Editing a minibinder against a barstar domain protein

The starting design is a 64-residue minibinder that lays its second and third helices against a barstar (barnase inhibitor) domain-containing protein from Bacillota. All structures and binding outcomes here are computational estimates, and none has been measured.

Target sequence: MRQIEQLDISYTTRENRCSVFVGVCKSQELFEQYWEKDYDLLHNEYIGFEMGVDFGINTYDEDFAIMIWRKNLTAKIDELVEDAEIFDIDALKRLHPDGLDRPYNAIIVLDRVSYDGSIQEVQNETFGYFKFLGVFDSLQ

Starting design: GRYYIRVTVEEAKKIFEEYKDKMDDKIKEVFQKYIEKAKKTKNELILKDYVRYLIKKGIVEPEQ

Computed backbone of the complex, before any changes:
């Protein structure tokens, strides 16, 4: 795993906000490796998960996060957000009235995190393509 | 439960004082740095993560 020092720039934790990401990833196993934390890296003051290195996110609350990988790609918002409807789906649909820009098979919802959007998309040679969709109100 | 659901700056300080005799110098240094970072950035999630690390290492007992 890459050893990148934690950032001094903070993103805010917000009780009523979710940061939503979508992706194209080849397997469940690679997808899990993308978001799983390595706490030994944290002890050495590095970012502890690969997604965090890519987007510049020091951490997330694993008790309030949803990560879903599917075998089939879809550009339809309702299909992609199934089992992850803890945020304002209608707001997402208003931003994308004709569906998403391409098919995806993965979604990451970081509840209680308001990501600053400094990096909008990542093409990672190991894990795949990932894109920040925005910050939305939490329904929890 | 086994892990803390929330670790505030104040809770982190209490855990530090309660368990510091089980911590080596590096752990004390990193934990104190994370307490100061959480105060400065007003983002306490790093404290929850580090306490979870210390529980996994057997240094801090899980929350009852």
């Amino acid at each position: 795993m890459r050893q990148i020092e934690q950032l001094d720039i903070s993103y805010t934790t917000r009780e009523n906000r979710c940061s939503v990401f979508v992706g194209v990833c080849k397997s469940q196993e690679l997808f899990e490796q993308y978001w799983e934390k390595d706490y030994d890296l944290l002890h050495n003051e590095y970012i502890g998960f690969e997604m965090g290195v890519d987007f510049g996110i020091n951490t997330y609350d694993e008790d309030f996060a949803i990560m879903i990988w599917r075998k089939n790609l879809t550009a339809k918002i309702d299909e992609l957000v199934e089992d992850a409807e803890i945020f304002d789906i209608d707001a997402l649909k208003r931003l994308h009235p004709d569906g998403l820009d391409r098919p995806y098979n993965a979604i990451i919802v970081l509840d209680r995190v308001s990501y600053d959007g400094s990096i909008q998309e990542v093409q990672n040679e190991t894990f795949g393509y990932f894109k920040f969709l925005g910050v939305f109100d939490s329904l929890q | 439960g086994r892990y803390y659901i929330r670790v505030t700056v104040e809770e982190a300080k209490k855990i530090f004082e309660e368990y510091k005799d089980k911590m080596d110098d590096k752990i004390k240094e990193v934990f104190q740095k994370y307490i100061e970072k959480a105060k400065k950035t007003k983002n306490e999630l790093i404290l929850k993560d580090y306490v979870r690390y210390l529980i996994k290492k057997g240094i801090v007992e899980p929350e009852q």

On binder helix 2, Tyr34 lies against target Gln6, Leu42 and Glu45, hydrogen bonding to Gln6 and the backbone of Leu42. Along helix 3, binder Leu45 rests on target Thr13 and the loop from Thr59 to Asp61, while binder Lys48 and Arg52 pair with the acidic run of target Asp61, Glu62 and Asp63. Binder Asp49, Tyr50 and Tyr53 face the target helix bearing Tyr39, Leu42 and His43. Each variant is made by editing the baseline, meaning the best binder design so far.

Changing tyrosine 34 to glutamate and asparagine 43 to glutamate likely disfavors complex formation strongly. Binder Glu34 loses the tyrosine's contacts and puts a negative charge near target Glu45, and the pose shifts. In the binder's loop, Glu43 gains a hydrogen bond to target Thr13 and a salt bridge to Arg14, which apparently do not compensate.

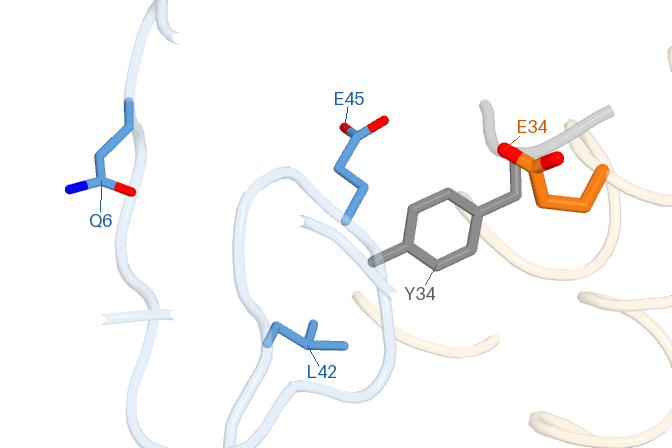
Tyrosine 34 to glutamate beside target Gln6, Leu42 and Glu45, with the old side chain gray, the new one orange and target residues blue. Dashes in these pictures mark polar contacts in a single prediction; some don't hold up in repeat predictions, and the text doesn't count them.

With valine 30 changed to isoleucine, predicted binding is about the same. Either side chain leans on target Glu45 from helix 2, so the extra methyl group seems to add little. The baseline keeps valine.

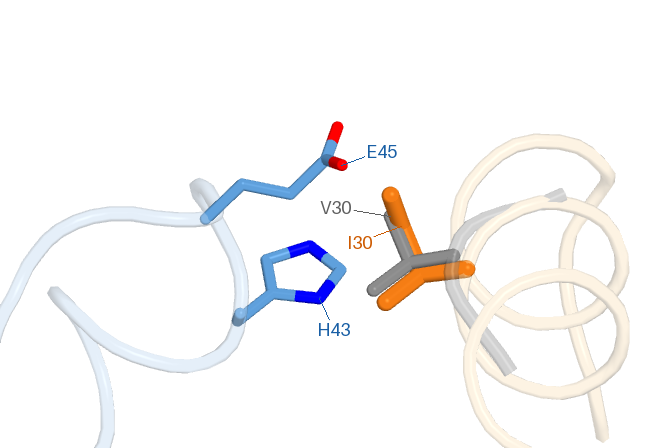
Valine 30 to isoleucine, with target His43 and Glu45.

Tyrosine 34 to serine with isoleucine 46 to threonine gives a far worse predicted binder. Neither smaller, polar replacement keeps a steady hold on the target, whereas both originals touch target Leu42. The binder shifts and its Lys33 loses a salt bridge to target Glu45. Uncovering the leucine is a plausible cost, though either edit could be responsible.

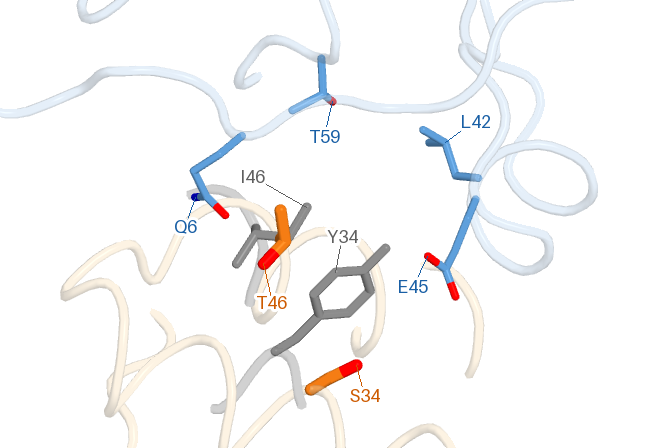
Tyrosine 34 to serine and isoleucine 46 to threonine, with target Gln6, Leu42, Glu45 and Thr59.

The variant combining tyrosine 34 to histidine and leucine 45 to lysine is expected to associate far less readily than the baseline. No reliable bound arrangement emerges, so new contacts cannot be read. The edits disturb both helices at once, removing the tyrosine from target Leu42 and putting a charge where leucine meets the target's Thr59 to Asp61 loop.

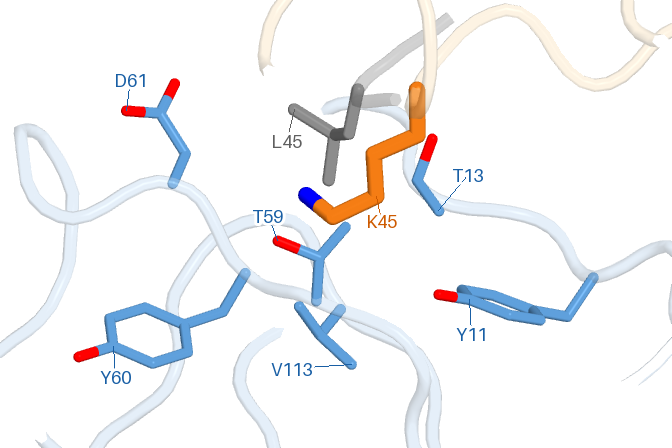
Leucine 45 to lysine, with target Thr13, Thr59, Tyr60 and Asp61.

Relative to the baseline, tyrosine 53 to histidine makes the design a much poorer predicted binder. The tyrosine spans target Tyr39 and His43, but histidine reaches only Tyr39, and the pose moves. The smaller ring probably cannot cover this face of the target helix.

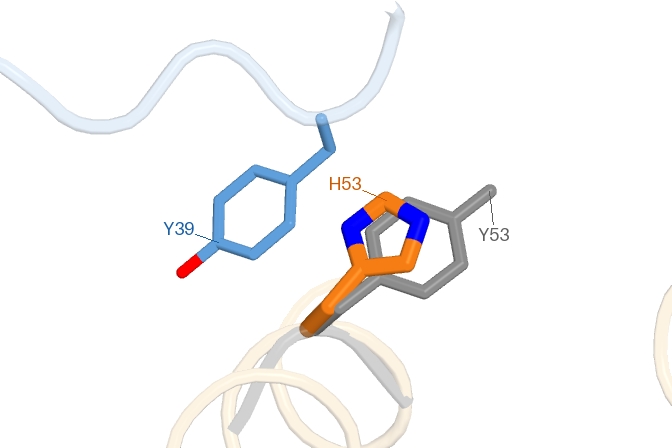
Tyrosine 53 to histidine beside target Tyr39, with the old binder laid onto the new pose.

Arginine 52 to asparagine seems, in the model, to disfavor complex formation greatly. Arginine lies along target Tyr39 and forms salt bridges with Glu62 and Asp63, all of which the short, neutral asparagine gives up. Binder Asp49 also ends up near target Glu62, suggesting that the arginine helps offset neighboring negative charges.

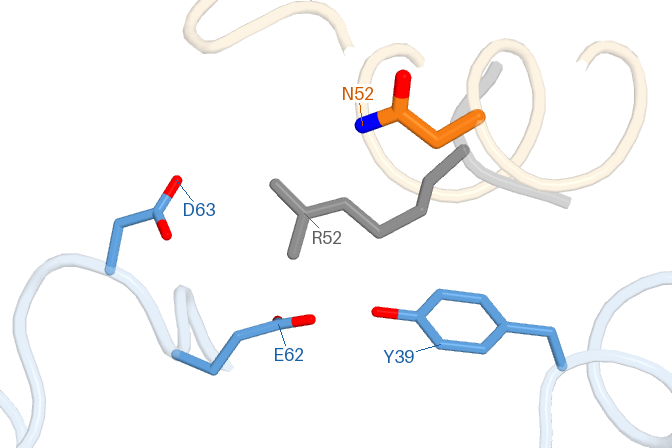
Arginine 52 to asparagine, with target Tyr39, Glu62 and Asp63.

Tyrosine 34 to leucine likely disfavors complex formation by a wide margin. Leucine makes no lasting contact with target Gln6, Leu42 or Glu45. Hydrophobicity alone appears insufficient at a site where tyrosine offers reach, a flat ring and a hydroxyl.

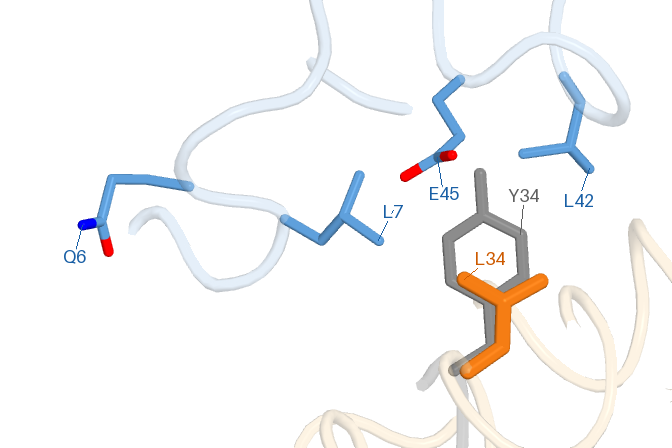
Tyrosine 34 to leucine, with target Gln6, Leu7, Leu42 and Glu45.

With tyrosine 53 changed to asparagine, binding is predicted to fall sharply. The binder cannot be placed on the target with any certainty. As with histidine, a small polar side chain is presumably a poor substitute for a broad ring across target Tyr39 and His43.

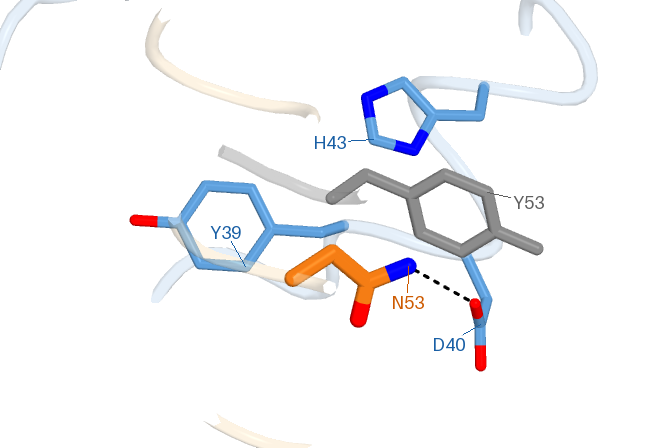
Tyrosine 53 to asparagine, with target Tyr39, Asp40 and His43.

Tyrosine 34 to histidine, this time alone, gives a far worse modelled binder. Histidine only grazes target Leu42 and Glu45 and does not reproduce the tyrosine's hydrogen bonds. An aromatic ring is apparently not enough if it falls short, and this edit is damaging even without the lysine at binder position 45.

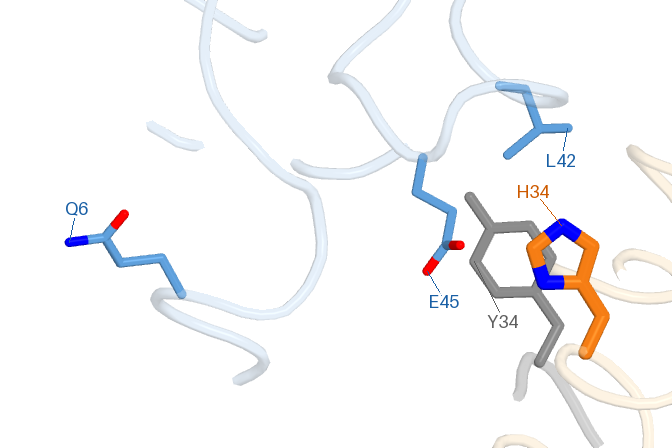
Tyrosine 34 to histidine, with target Gln6, Leu42 and Glu45.

The tyrosine 50 to leucine variant is predicted to associate much less readily than the baseline. Tyrosine sits against target Leu42 and His43 and hydrogen bonds to the histidine. Leucine merely brushes target Ile47 in a shifted pose, and binder Tyr34 loses its bond to the target backbone. Binder Tyr50 may therefore help seat both helices.

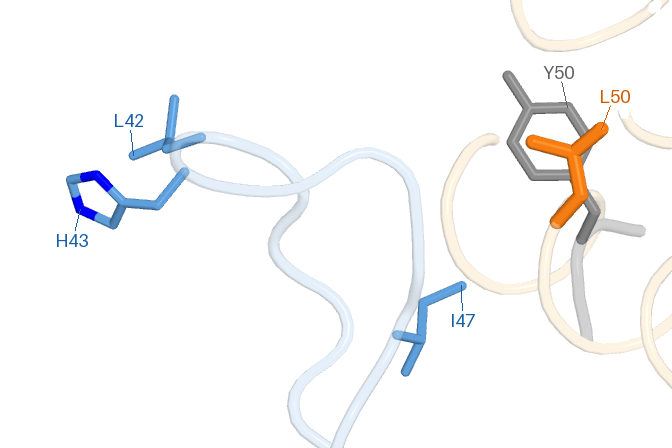
Tyrosine 50 to leucine, with target Leu42, His43 and Ile47.

Against the baseline, tyrosine 50 to threonine plus lysine 56 to arginine makes a far poorer predicted binder. The complex has no dependable pose, leaving it unclear whether arginine could keep the lysine's contact with target Tyr39. Loss of the ring on target Leu42 and His43 is the likelier cause, given the preceding variant, but the edits are not separated.

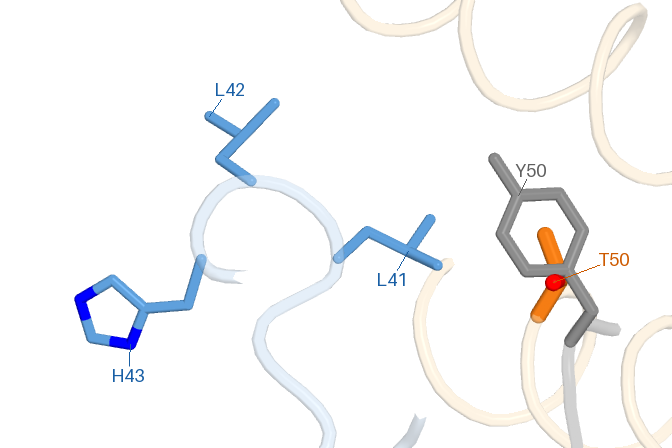
Tyrosine 50 to threonine, with target Leu41, Leu42 and His43.

Leucine 45 to methionine together with isoleucine 46 to valine seems to disfavor the modelled complex heavily. Methionine keeps the contacts with target Thr59, Tyr60 and Asp61 and trades Thr13 for Thr12, while the shorter valine lets go of target Leu42. Both edits are conservative, so exact shape may matter at this end of helix 3, although their shares of the loss are unknown.

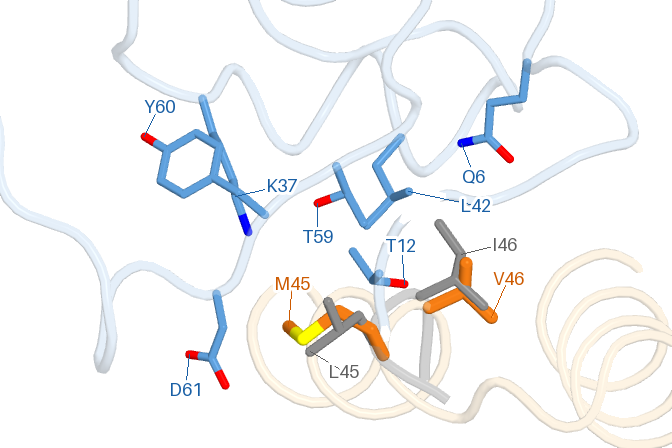
Leucine 45 to methionine and isoleucine 46 to valine, with target Thr12, Leu42, Thr59, Tyr60 and Asp61.

Threonine 41 to histidine likely leaves complex formation about unaffected. At the end of helix 2, a contact with target Ser10 gives way to one with Asp8, apparently an even trade. The edit is not carried forward.

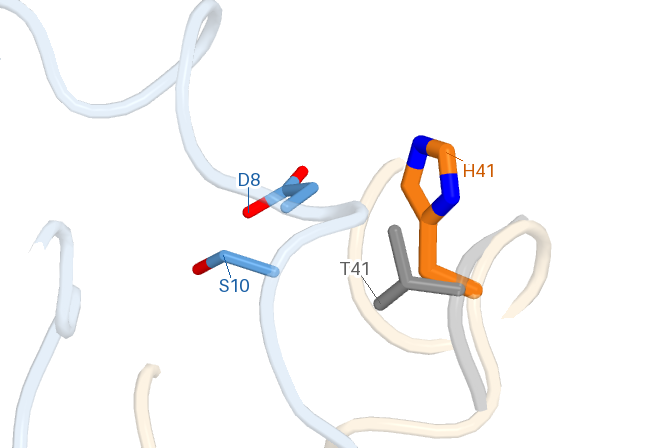
Threonine 41 to histidine, with target Asp8 and Ser10.

With tyrosine 53 changed to tryptophan, binding is expected to be roughly maintained. Tryptophan still spans target Tyr39 and His43, supporting the idea that this site needs a large aromatic face. An added hydrogen bond to target Asp40 brings no clear benefit, and the starting design remains the baseline.

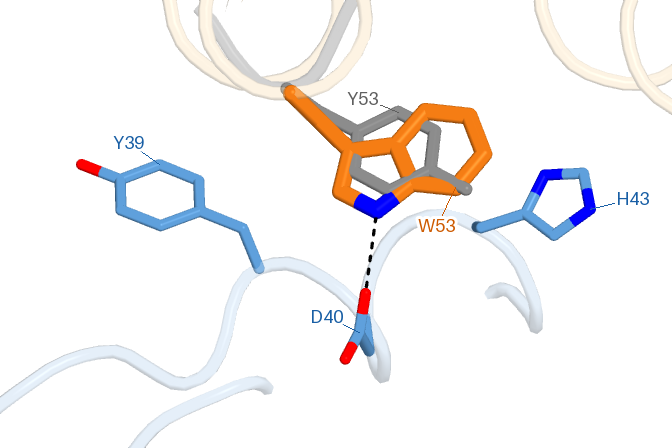
Tyrosine 53 to tryptophan, with target Tyr39, Asp40 and His43.

Isoleucine 27 to threonine with lysine 56 to isoleucine gives a better predicted binder. Position 27, on helix 2, only skims target His43 before and after, though neighboring binder Lys26 gains a hydrogen bond to target Asn44. Position 56, on helix 3, stays against target Tyr39, whose ring may suit a nonpolar partner better than lysine. Neither edit can take sole credit, and both enter the baseline.

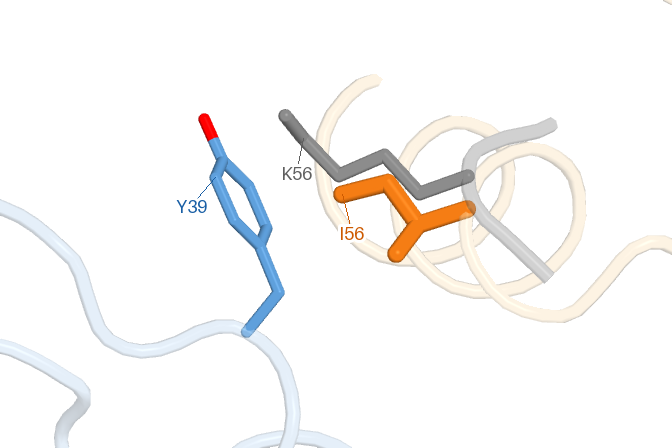
Lysine 56 to isoleucine, with target Tyr39.

The aspartate 49 to alanine variant is predicted to associate more readily than this new baseline. Aspartate touches target Lys37, Tyr39 and Leu42, with a salt bridge to that lysine and a hydrogen bond to target Thr59. Alanine simply rests on Thr59, while the binder's own Lys37 trades a bond to the backbone of target Leu7 for contacts with Ile4 and the backbone of Glu5 and Gln6. Burying a carboxylate near target Glu62 may cost more than its bonds repay, and alanine also suits a helix. The edit is kept.

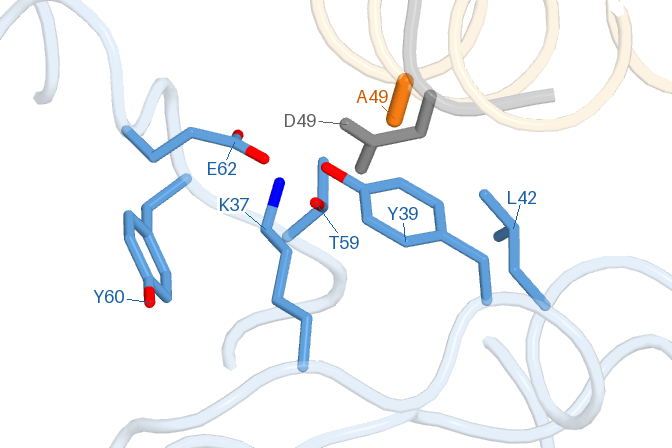
Aspartate 49 to alanine, with target Lys37, Tyr39, Leu42, Thr59 and Glu62.

Relative to the updated baseline, lysine 33 to arginine with tyrosine 53 to isoleucine makes a much poorer computed binder. No trustworthy pose is found. Arginine could in principle preserve the salt bridge to target Glu45, so suspicion falls on removing the ring from target Tyr39 and His43, though this pair cannot establish that.

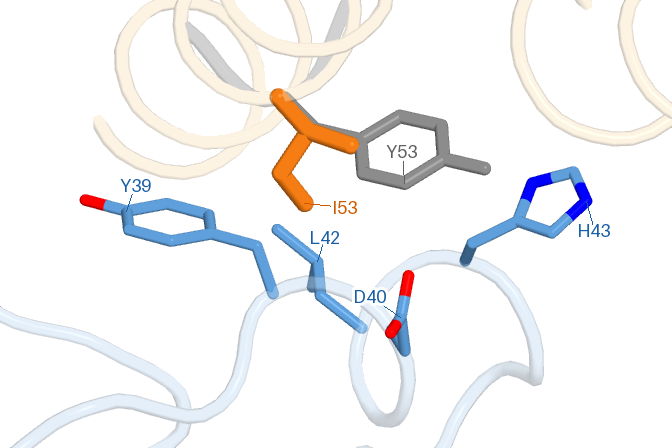
Tyrosine 53 to isoleucine laid onto the earlier design's pose, with target Tyr39, Asp40, Leu42 and His43.

Leucine 45 to arginine combined with arginine 52 to glycine seems to disfavor complex formation severely. The model again settles on no clear arrangement. Glycine has no side chain to pair with target Glu62 and Asp63 and may loosen helix 3, while the new arginine may fit poorly in the leucine's place by target Thr59 and Tyr60.

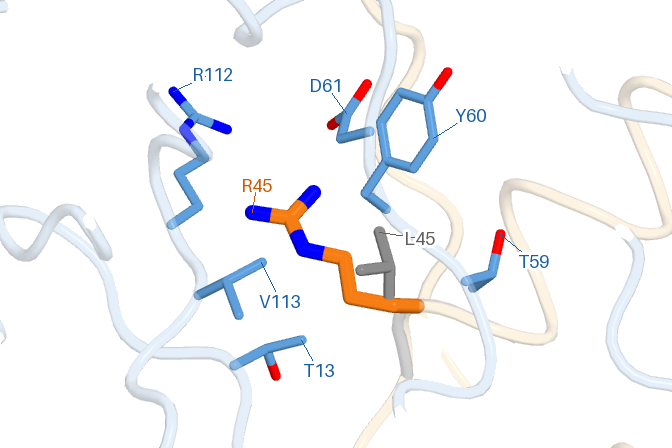
Leucine 45 to arginine laid onto the earlier design's pose, with target Thr13, Thr59, Tyr60, Asp61 and Arg112.

Leucine 45 to proline likely disfavors complex formation strongly. Proline touches target Tyr11 but gives up Thr13, Thr59, Tyr60 and Asp61. Its compact ring probably cannot fill the space that leucine occupies, and it may also constrain the start of helix 3.

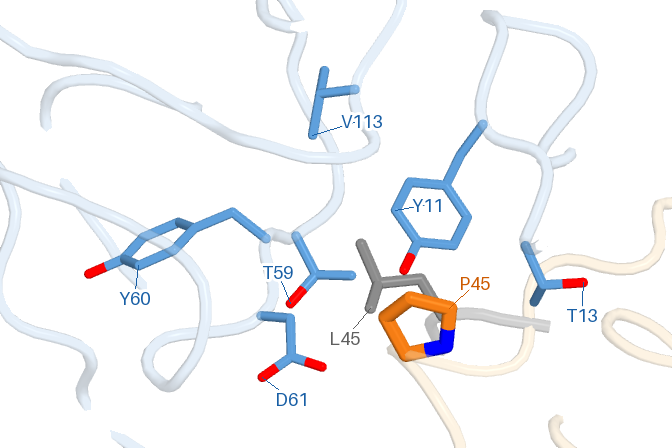
Leucine 45 to proline, with target Tyr11, Thr13, Thr59, Tyr60 and Asp61.

The best design overall carries isoleucine 27 to threonine, aspartate 49 to alanine and lysine 56 to isoleucine. It is predicted to bind far better than the starting design, and its interface is modelled with confidence.

Final design: GRYYIRVTVEEAKKIFEEYKDKMDDKTKEVFQKYIEKAKKTKNELILKAYVRYLIIKGIVEPEQ

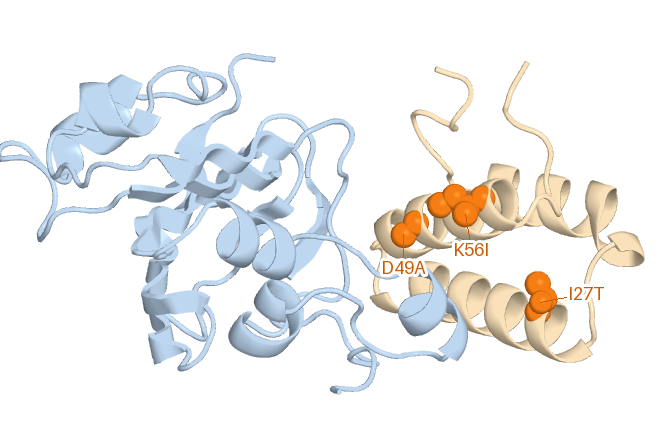
The final complex, with the target pale blue, the binder pale orange and side chains that differ from the start as orange spheres.

The predictions favor a binder that surrounds target Tyr39, Leu42 and His43 with large aromatic side chains. At binder positions 34 and 50 they prefer tyrosine, which supplies both a ring and hydrogen bonding, and at 53 they accept tyrosine or tryptophan. They also favor leucine at 45 against the target's Thr59 to Asp61 loop and arginine at 52 facing target Glu62 and Asp63. The best design retains binder Ile46 on target Leu42, though that position is never edited alone, and the salt bridges of binder Lys33, Lys48 and Lys57, whose individual worth is untested.

At binder position 49, small, neutral alanine is preferred to aspartate even at the price of a salt bridge. Threonine at 27 and isoleucine at 56 are favored as a pair, while positions 30 and 41 tolerate the edits tried without gain. The predictions argue against shrinking the interface tyrosines, reshaping the hydrophobic pair at 45 and 46, removing the long positive side chain at 52, or placing negative charge beside target Glu45 or Glu62.